The binder covers a surface of NirD, the small subunit of nitrite reductase from Mumia, where strands and loops bring charged side chains together with exposed hydrophobic ones. Every structure and binding outcome here is computed, and none has been measured.

Target: MTEREVATWVRVCALDALFPDRGAAALVDGRQVALFRLAGEPDVVRAIGHRDPYSGANVMARGLVGTVGDVPVVVSPMHKQRFRFDDGAAVENPAVSVGVWATRVVDGVVEVAATPLLEPRPSSLEPLSSLELVETTPVGVSTGSTVGSSAAPPAP

Starting minibinder: QKPIVNPGFSSSKEQKKGFLMLVKIRRIVSKKLEKAKSDPGASKKEKEFYKDVLKLVSKYLREILNNGKFDIKKAKKEFIKIIKKY

Each mutant is made from, and compared with, the best design so far, called the working design. Substitutions are always in the binder.

## Mutant 1

If I introduce asparagine in place of Val5 and threonine in place of Ser12, does binding go down? No, it is predicted to go up. Loop residue Val5 has no stable partner, whereas asparagine hydrogen-bonds to the target's Asp107, including its backbone. Strand position 12 trades packing against the target's Met1 for a slight contact with Glu5. The new hydrogen bonds may explain the gain, though neither substitution is tested alone. Both enter the working design.

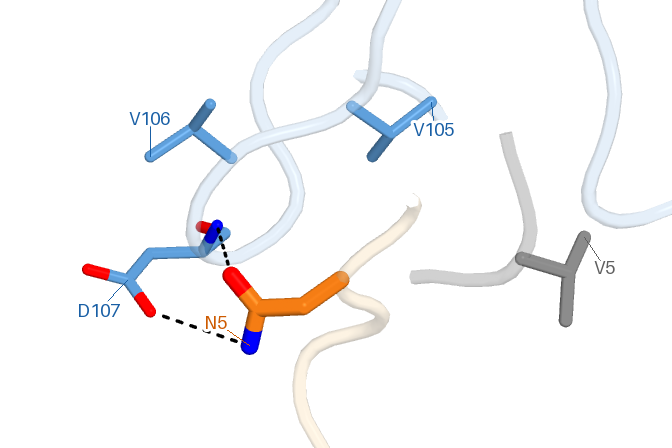
Asparagine in place of Val5 near target Val105, Val106 and Asp107, with the old side chain gray, the new one orange and target residues blue. Throughout, dashed lines are the polar contacts of just the one model drawn; a bond that most other predictions lack is treated as absent in the text.

## Mutant 2

Is binding impaired by serine in place of Asn6, isoleucine in place of Lys16, methionine in place of Phe19 and threonine in place of Arg26? Yes, severely in the prediction, which finds no reliable pose. Originally, Asn6 pairs backbones with the target's Val105. On the first helix, Lys16 and Phe19 rest against target Leu117, and Arg26 forms salt bridges with target Asp86 and Asp87. Any of these changes could be responsible.

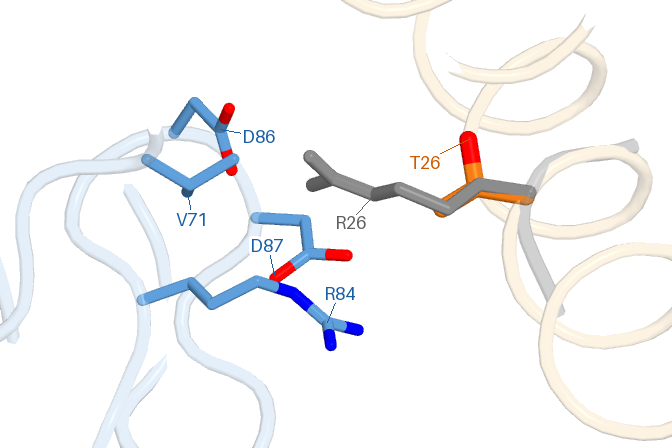
Threonine in place of Arg26, overlaid on the earlier pose near target Arg84, Asp86 and Asp87.

## Mutant 3

What happens to binding with leucine in place of Lys16 and tryptophan in place of Asn66? Predicted binding gets much weaker, with no dependable placement. Asn66, on the second helix, hydrogen-bonds to the target's Glu41 and Arg46, and a bulky indole probably cannot reproduce that arrangement.

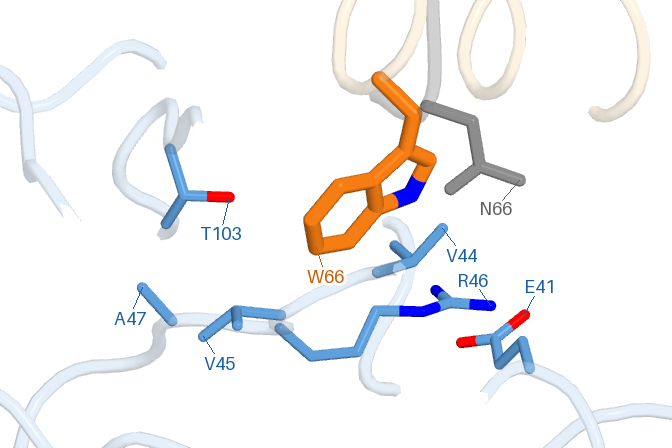
Tryptophan in place of Asn66 near target Glu41, Val44 and Arg46.

## Mutant 4

Could phenylalanine in place of Leu65 and aspartate in place of Asn66 give a tighter hold? No, the modelled hold is far looser and the pose uncertain. Leu65 fits against the target's Arg46 and Asp86, where a ring may be awkward. Aspartate keeps asparagine's size but loses its hydrogen-bond donor and may repel target Glu41.

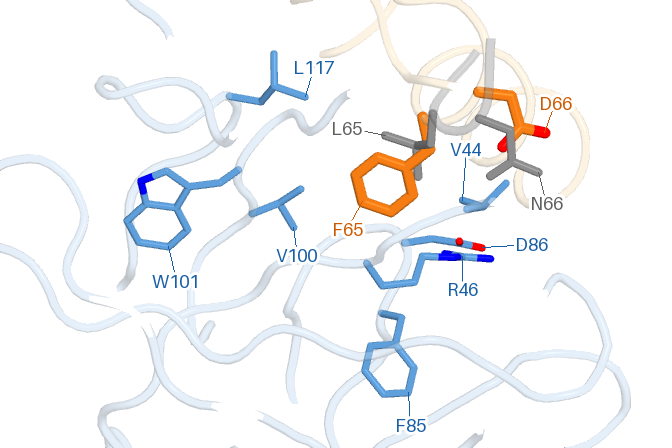
Phenylalanine in place of Leu65 and aspartate in place of Asn66 near target Val44, Arg46 and Asp86.

## Mutant 5

Would tyrosine in place of Lys13 and glutamate in place of Phe19 disrupt binding? Yes, the model shows heavy disruption and no trustworthy pose. Tyrosine cannot keep Lys13's salt bridge to the target's Glu3. Glutamate puts a charge where Phe19 covers target Leu117 and Leu118, a likely mismatch.

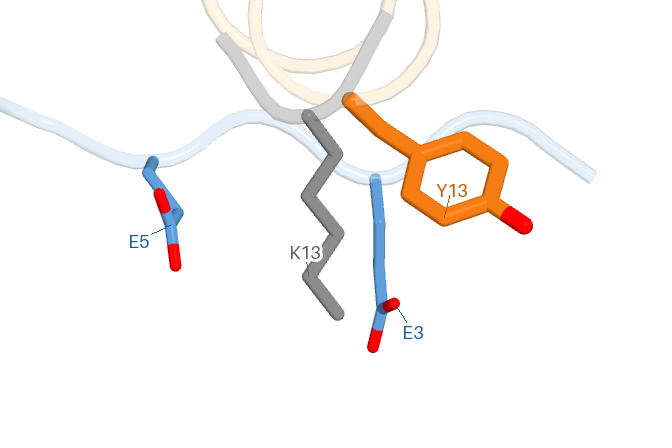
Tyrosine in place of Lys13, overlaid on the earlier pose near target Glu3 and Glu5.

## Mutant 6

Is it neutral to put tryptophan in place of Phe9, alanine in place of Arg26, asparagine in place of Leu61 and alanine in place of Leu65? No, it is predicted to be highly detrimental, leaving the pose unresolved. Phe9 lies against the target's Ala102 and Leu117, while the other three all meet target Asp86. Shrinking or polarizing both leucines may remove needed packing, but no single cause can be identified.

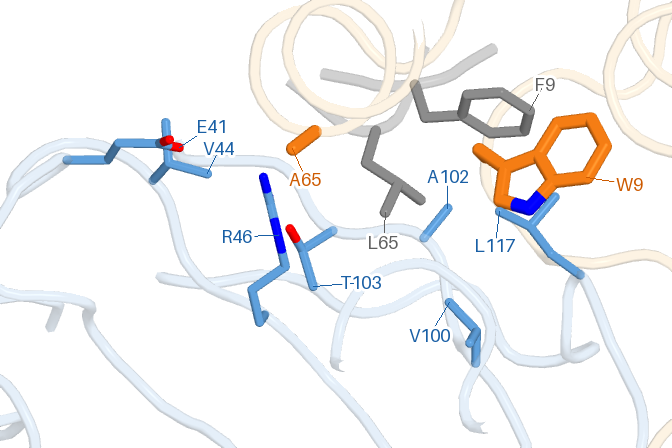
Tryptophan in place of Phe9 and alanine in place of Leu65, overlaid on the earlier pose near target Arg46, Ala102 and Leu117.

## Mutant 7

If I introduce arginine in place of Thr12 and Lys13, and tyrosine in place of Arg26 and Arg62, does binding go down? Yes, computed binding drops sharply, and no convincing pose emerges. Thr12 and Arg62 only graze the target, whereas Lys13 and Arg26 form salt bridges. Added bulk or rearranged charge could be the cause.

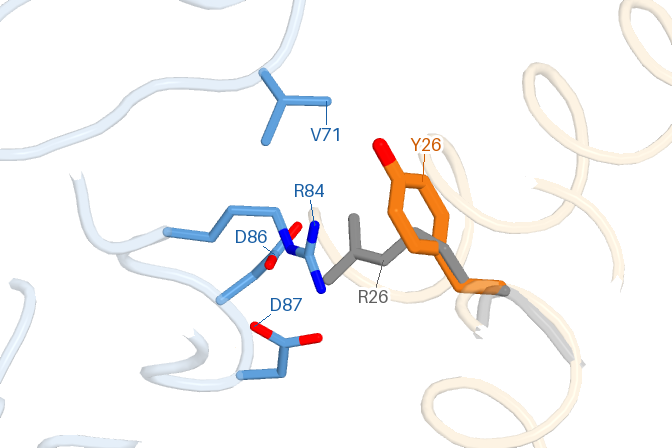
Tyrosine in place of Arg26, overlaid on the earlier pose near target Val71, Arg84, Asp86 and Asp87.

## Mutant 8

Is binding impaired by glutamate in place of Lys16, glutamine in place of Val23, arginine in place of Lys55 and methionine in place of Asn66? Yes, the prediction is greatly impaired and the placement unreliable. Methionine cannot supply Asn66's hydrogen bonds. Packing by Lys16 on the target's Leu117 and by Val23 on its Asp87 may also suffer, while Lys55 has little contact to lose.

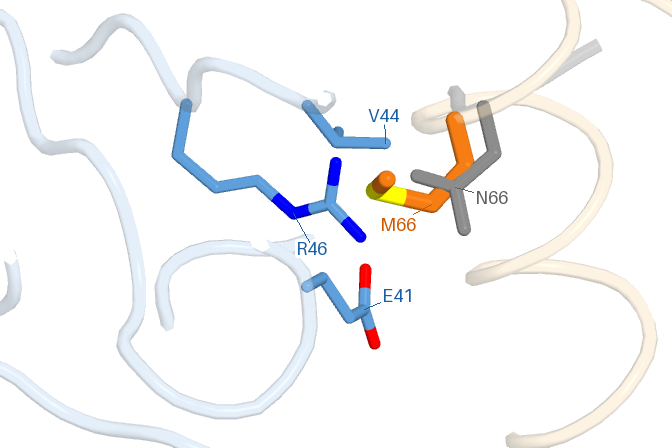
Methionine in place of Asn66, overlaid on the earlier pose near target Glu41, Val44 and Arg46.

## Mutant 9

What happens to binding with tyrosine in place of Phe9 and isoleucine in place of Ser11? It is predicted to improve. Tyrosine keeps contact with the target's Ala102, exchanges Leu117 for Trp9 and Arg104, and makes a backbone hydrogen bond to Arg104. Ser11 only brushes the target, but isoleucine packs against its Leu117 and pairs backbones with its Val6. A branched, hydrophobic residue plausibly suits this strand, although the credit cannot be divided. Both substitutions are carried forward.

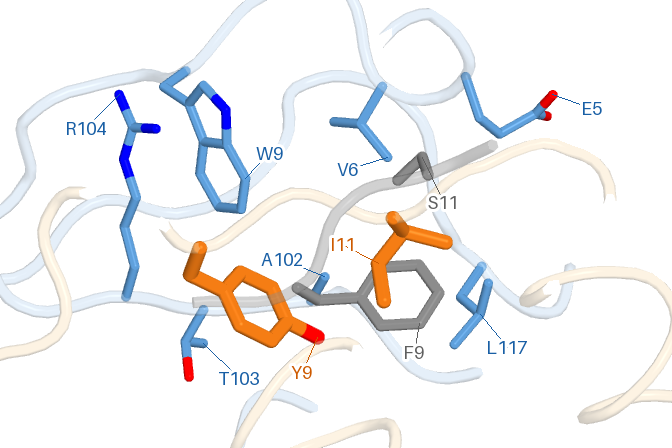
Tyrosine in place of Phe9 and isoleucine in place of Ser11 near target Val6, Trp9, Arg104 and Leu117.

## Mutant 10

Could asparagine in place of Pro3 and glycine in place of Pro7 give a tighter hold? No, the expected hold is much looser. Pro3's faint contact with the target's Leu15 and Pro7's packing against its Val106 both disappear. Losing the prolines may also leave this loop too flexible.

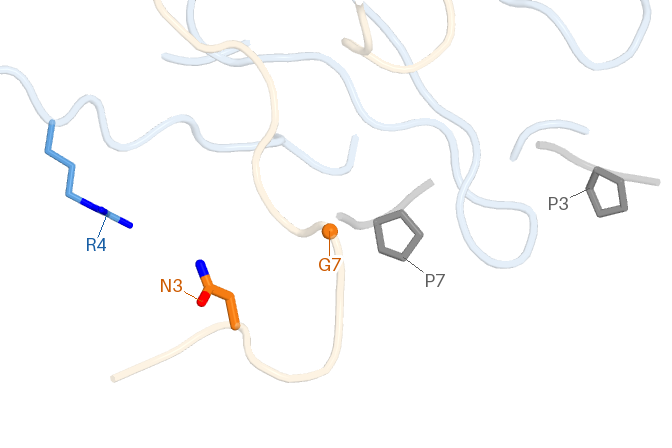
Asparagine in place of Pro3 and glycine in place of Pro7, with target Arg4.

## Mutant 11

Would asparagine in place of Gln1 and arginine in place of Leu20 disrupt binding? No, predicted binding looks about the same. The previously free first residue now meets the target's Gly40 and Glu41. Position 20 exchanges packing on target Leu118 for a hydrogen bond to the backbone of Leu117, perhaps an even trade. The working design stays as it is.

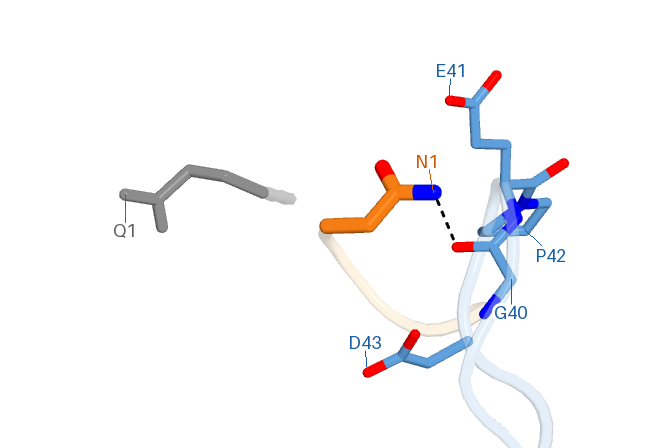
Asparagine in place of Gln1 near target Gly40, Glu41, Pro42 and Asp43.

## Mutant 12

Is it neutral to put aspartate in place of Asn6 and arginine in place of Pro7? No, it is strongly detrimental in the model. Asn6 packs against the target's Arg104 and hydrogen-bonds to its Val105 backbone, whereas aspartate keeps no lasting contact. Arginine gives up target Val106 and only skims Arg104, so the loop seems to lose its anchorage.

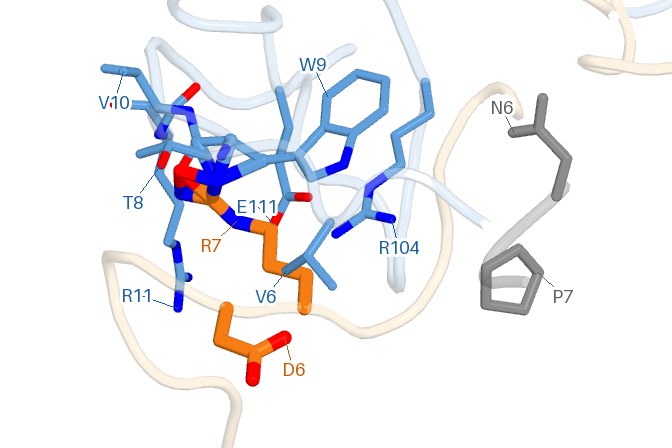
Aspartate in place of Asn6 and arginine in place of Pro7 near target Trp9, Arg11 and Arg104.

## Mutant 13

If I introduce phenylalanine in place of Asn5 and Arg27, does binding go down? Yes, predicted binding falls steeply and the pose shifts. Position 5 touches the target only lightly before and after. Phe27 retains the target's Pro94, adds Leu128 and removes a positive charge near Arg121, which looks favorable. These local contacts explain little, though the binder's Ile4 and Pro7 lose packing elsewhere.

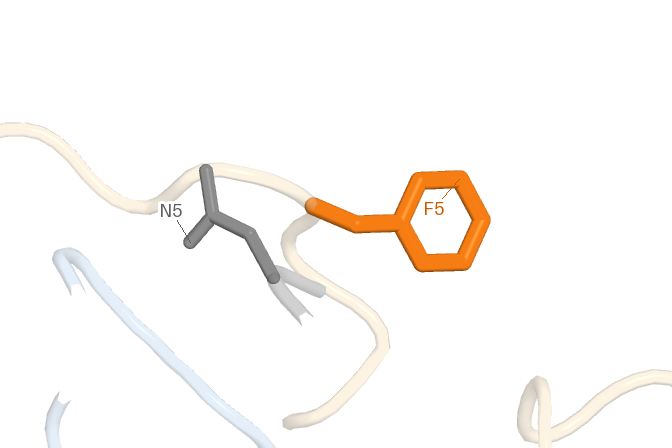
Phenylalanine in place of Asn5, with no target residue near enough to draw.

## Mutant 14

Is binding impaired by tyrosine in place of Lys2, glutamate in place of Lys16, tyrosine in place of Arg26 and phenylalanine in place of Leu61? Yes, badly according to the model, which settles on no credible pose. Lys2 is peripheral, but Lys16 meets the target's Leu117, and Arg26 and Leu61 both meet its Asp86. Rings may crowd that acidic loop, and the lost positive charge may also matter.

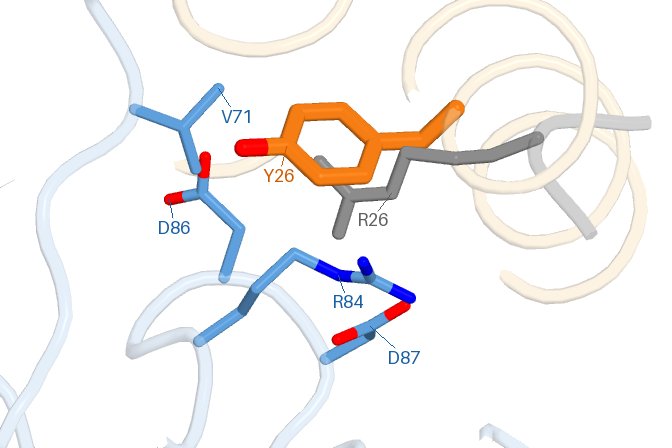
Tyrosine in place of Arg26 near target Val71, Arg84, Asp86 and Asp87.

## Mutant 15

What happens to binding with asparagine in place of Gln1, arginine in place of Leu20, alanine in place of Arg26 and phenylalanine in place of Ile64? Predicted binding improves. Asn1 finds no steady partner, and Arg20 again bonds to the target's Leu117 backbone. Alanine gives up Arg26's salt bridges but removes a like charge beside target Arg84, while the binder's Arg27 gains a hydrogen bond to the target's Asp87 backbone. Phe64 reaches target Leu117, with which isoleucine has no stable contact.

The first two substitutions are neutral together in mutant 11, so the gain probably comes from Ala26, Phe64 or both. Arg26 is evidently dispensable here, which shifts suspicion in mutant 6 toward the other substitutions. All four join the working design.

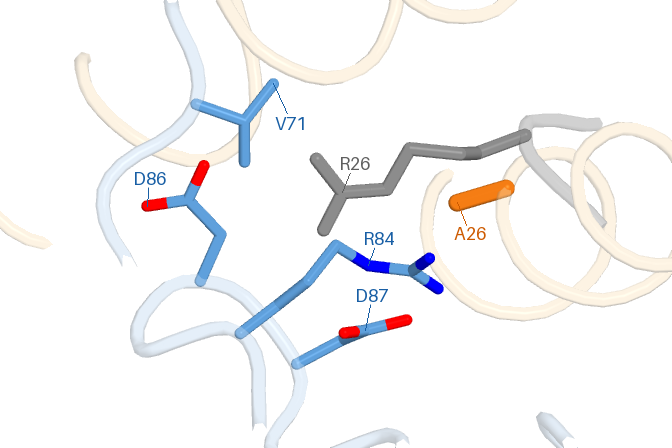
Alanine in place of Arg26 near target Val71, Arg84, Asp86 and Asp87.

## Mutant 16

Could aspartate in place of Asn6, leucine in place of Ile11, tryptophan in place of Phe19 and histidine in place of Asn66 give a tighter hold? No, the computed hold is far looser, without a secure pose. Ile11 now pairs backbones with the target's Glu5, and leucine may support that strand less well. The larger rings may fit poorly at the target's leucine pair and between its Glu41 and Arg46. Asn6's contact with target Arg104 is also at risk.

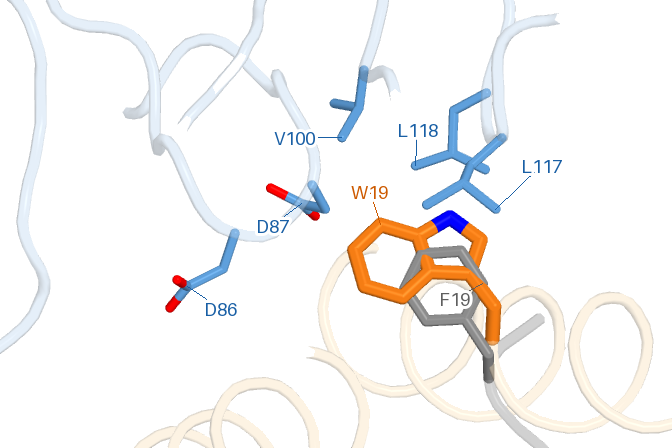
Tryptophan in place of Phe19, overlaid on the earlier pose near target Val100, Leu117 and Leu118.

## What the predictions favor

Mutant 15 is the best design overall, with a confidently modelled interface and far better predicted binding than the start. It combines the substitutions of mutants 1, 9 and 15.

Its sequence: NKPINNPGYSITKEQKKGFRMLVKIARIVSKKLEKAKSDPGASKKEKEFYKDVLKLVSKYLREFLNNGKFDIKKAKKEFIKIIKKY

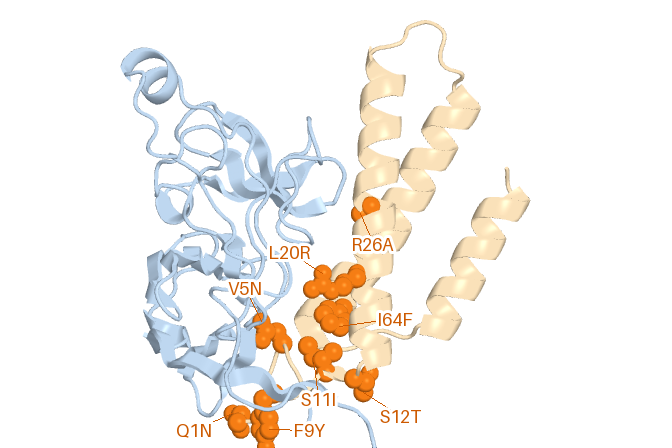
The final complex, with the target pale blue, the binder pale orange and side chains that differ from the start as orange spheres.

The predictions favor hydrophobic cover for the target's Leu117 and Leu118, supplied by binder Phe19, Val23 and Phe64. They also favor an aromatic Tyr9 against target Trp9, and a branched Ile11 in the strand that pairs with the target's N-terminal segment.

Around the target's Asp86 and Asp87, binder Leu61 and Leu65 provide aliphatic packing, while Arg62 and Arg27 provide salt bridges. Position 26, beside target Arg84, can be small and uncharged. Binder Lys16 pairs with target Glu5, and the neutral amide of Asn66 links target Glu41 and Arg46.

The predictions argue against replacing binder Asn6, Pro7, Lys16, Phe19, Leu61, Leu65 or Asn66, and against tyrosine at position 26. Every mutant that does so fares much worse, though always with other substitutions present, so no one position is shown to be essential.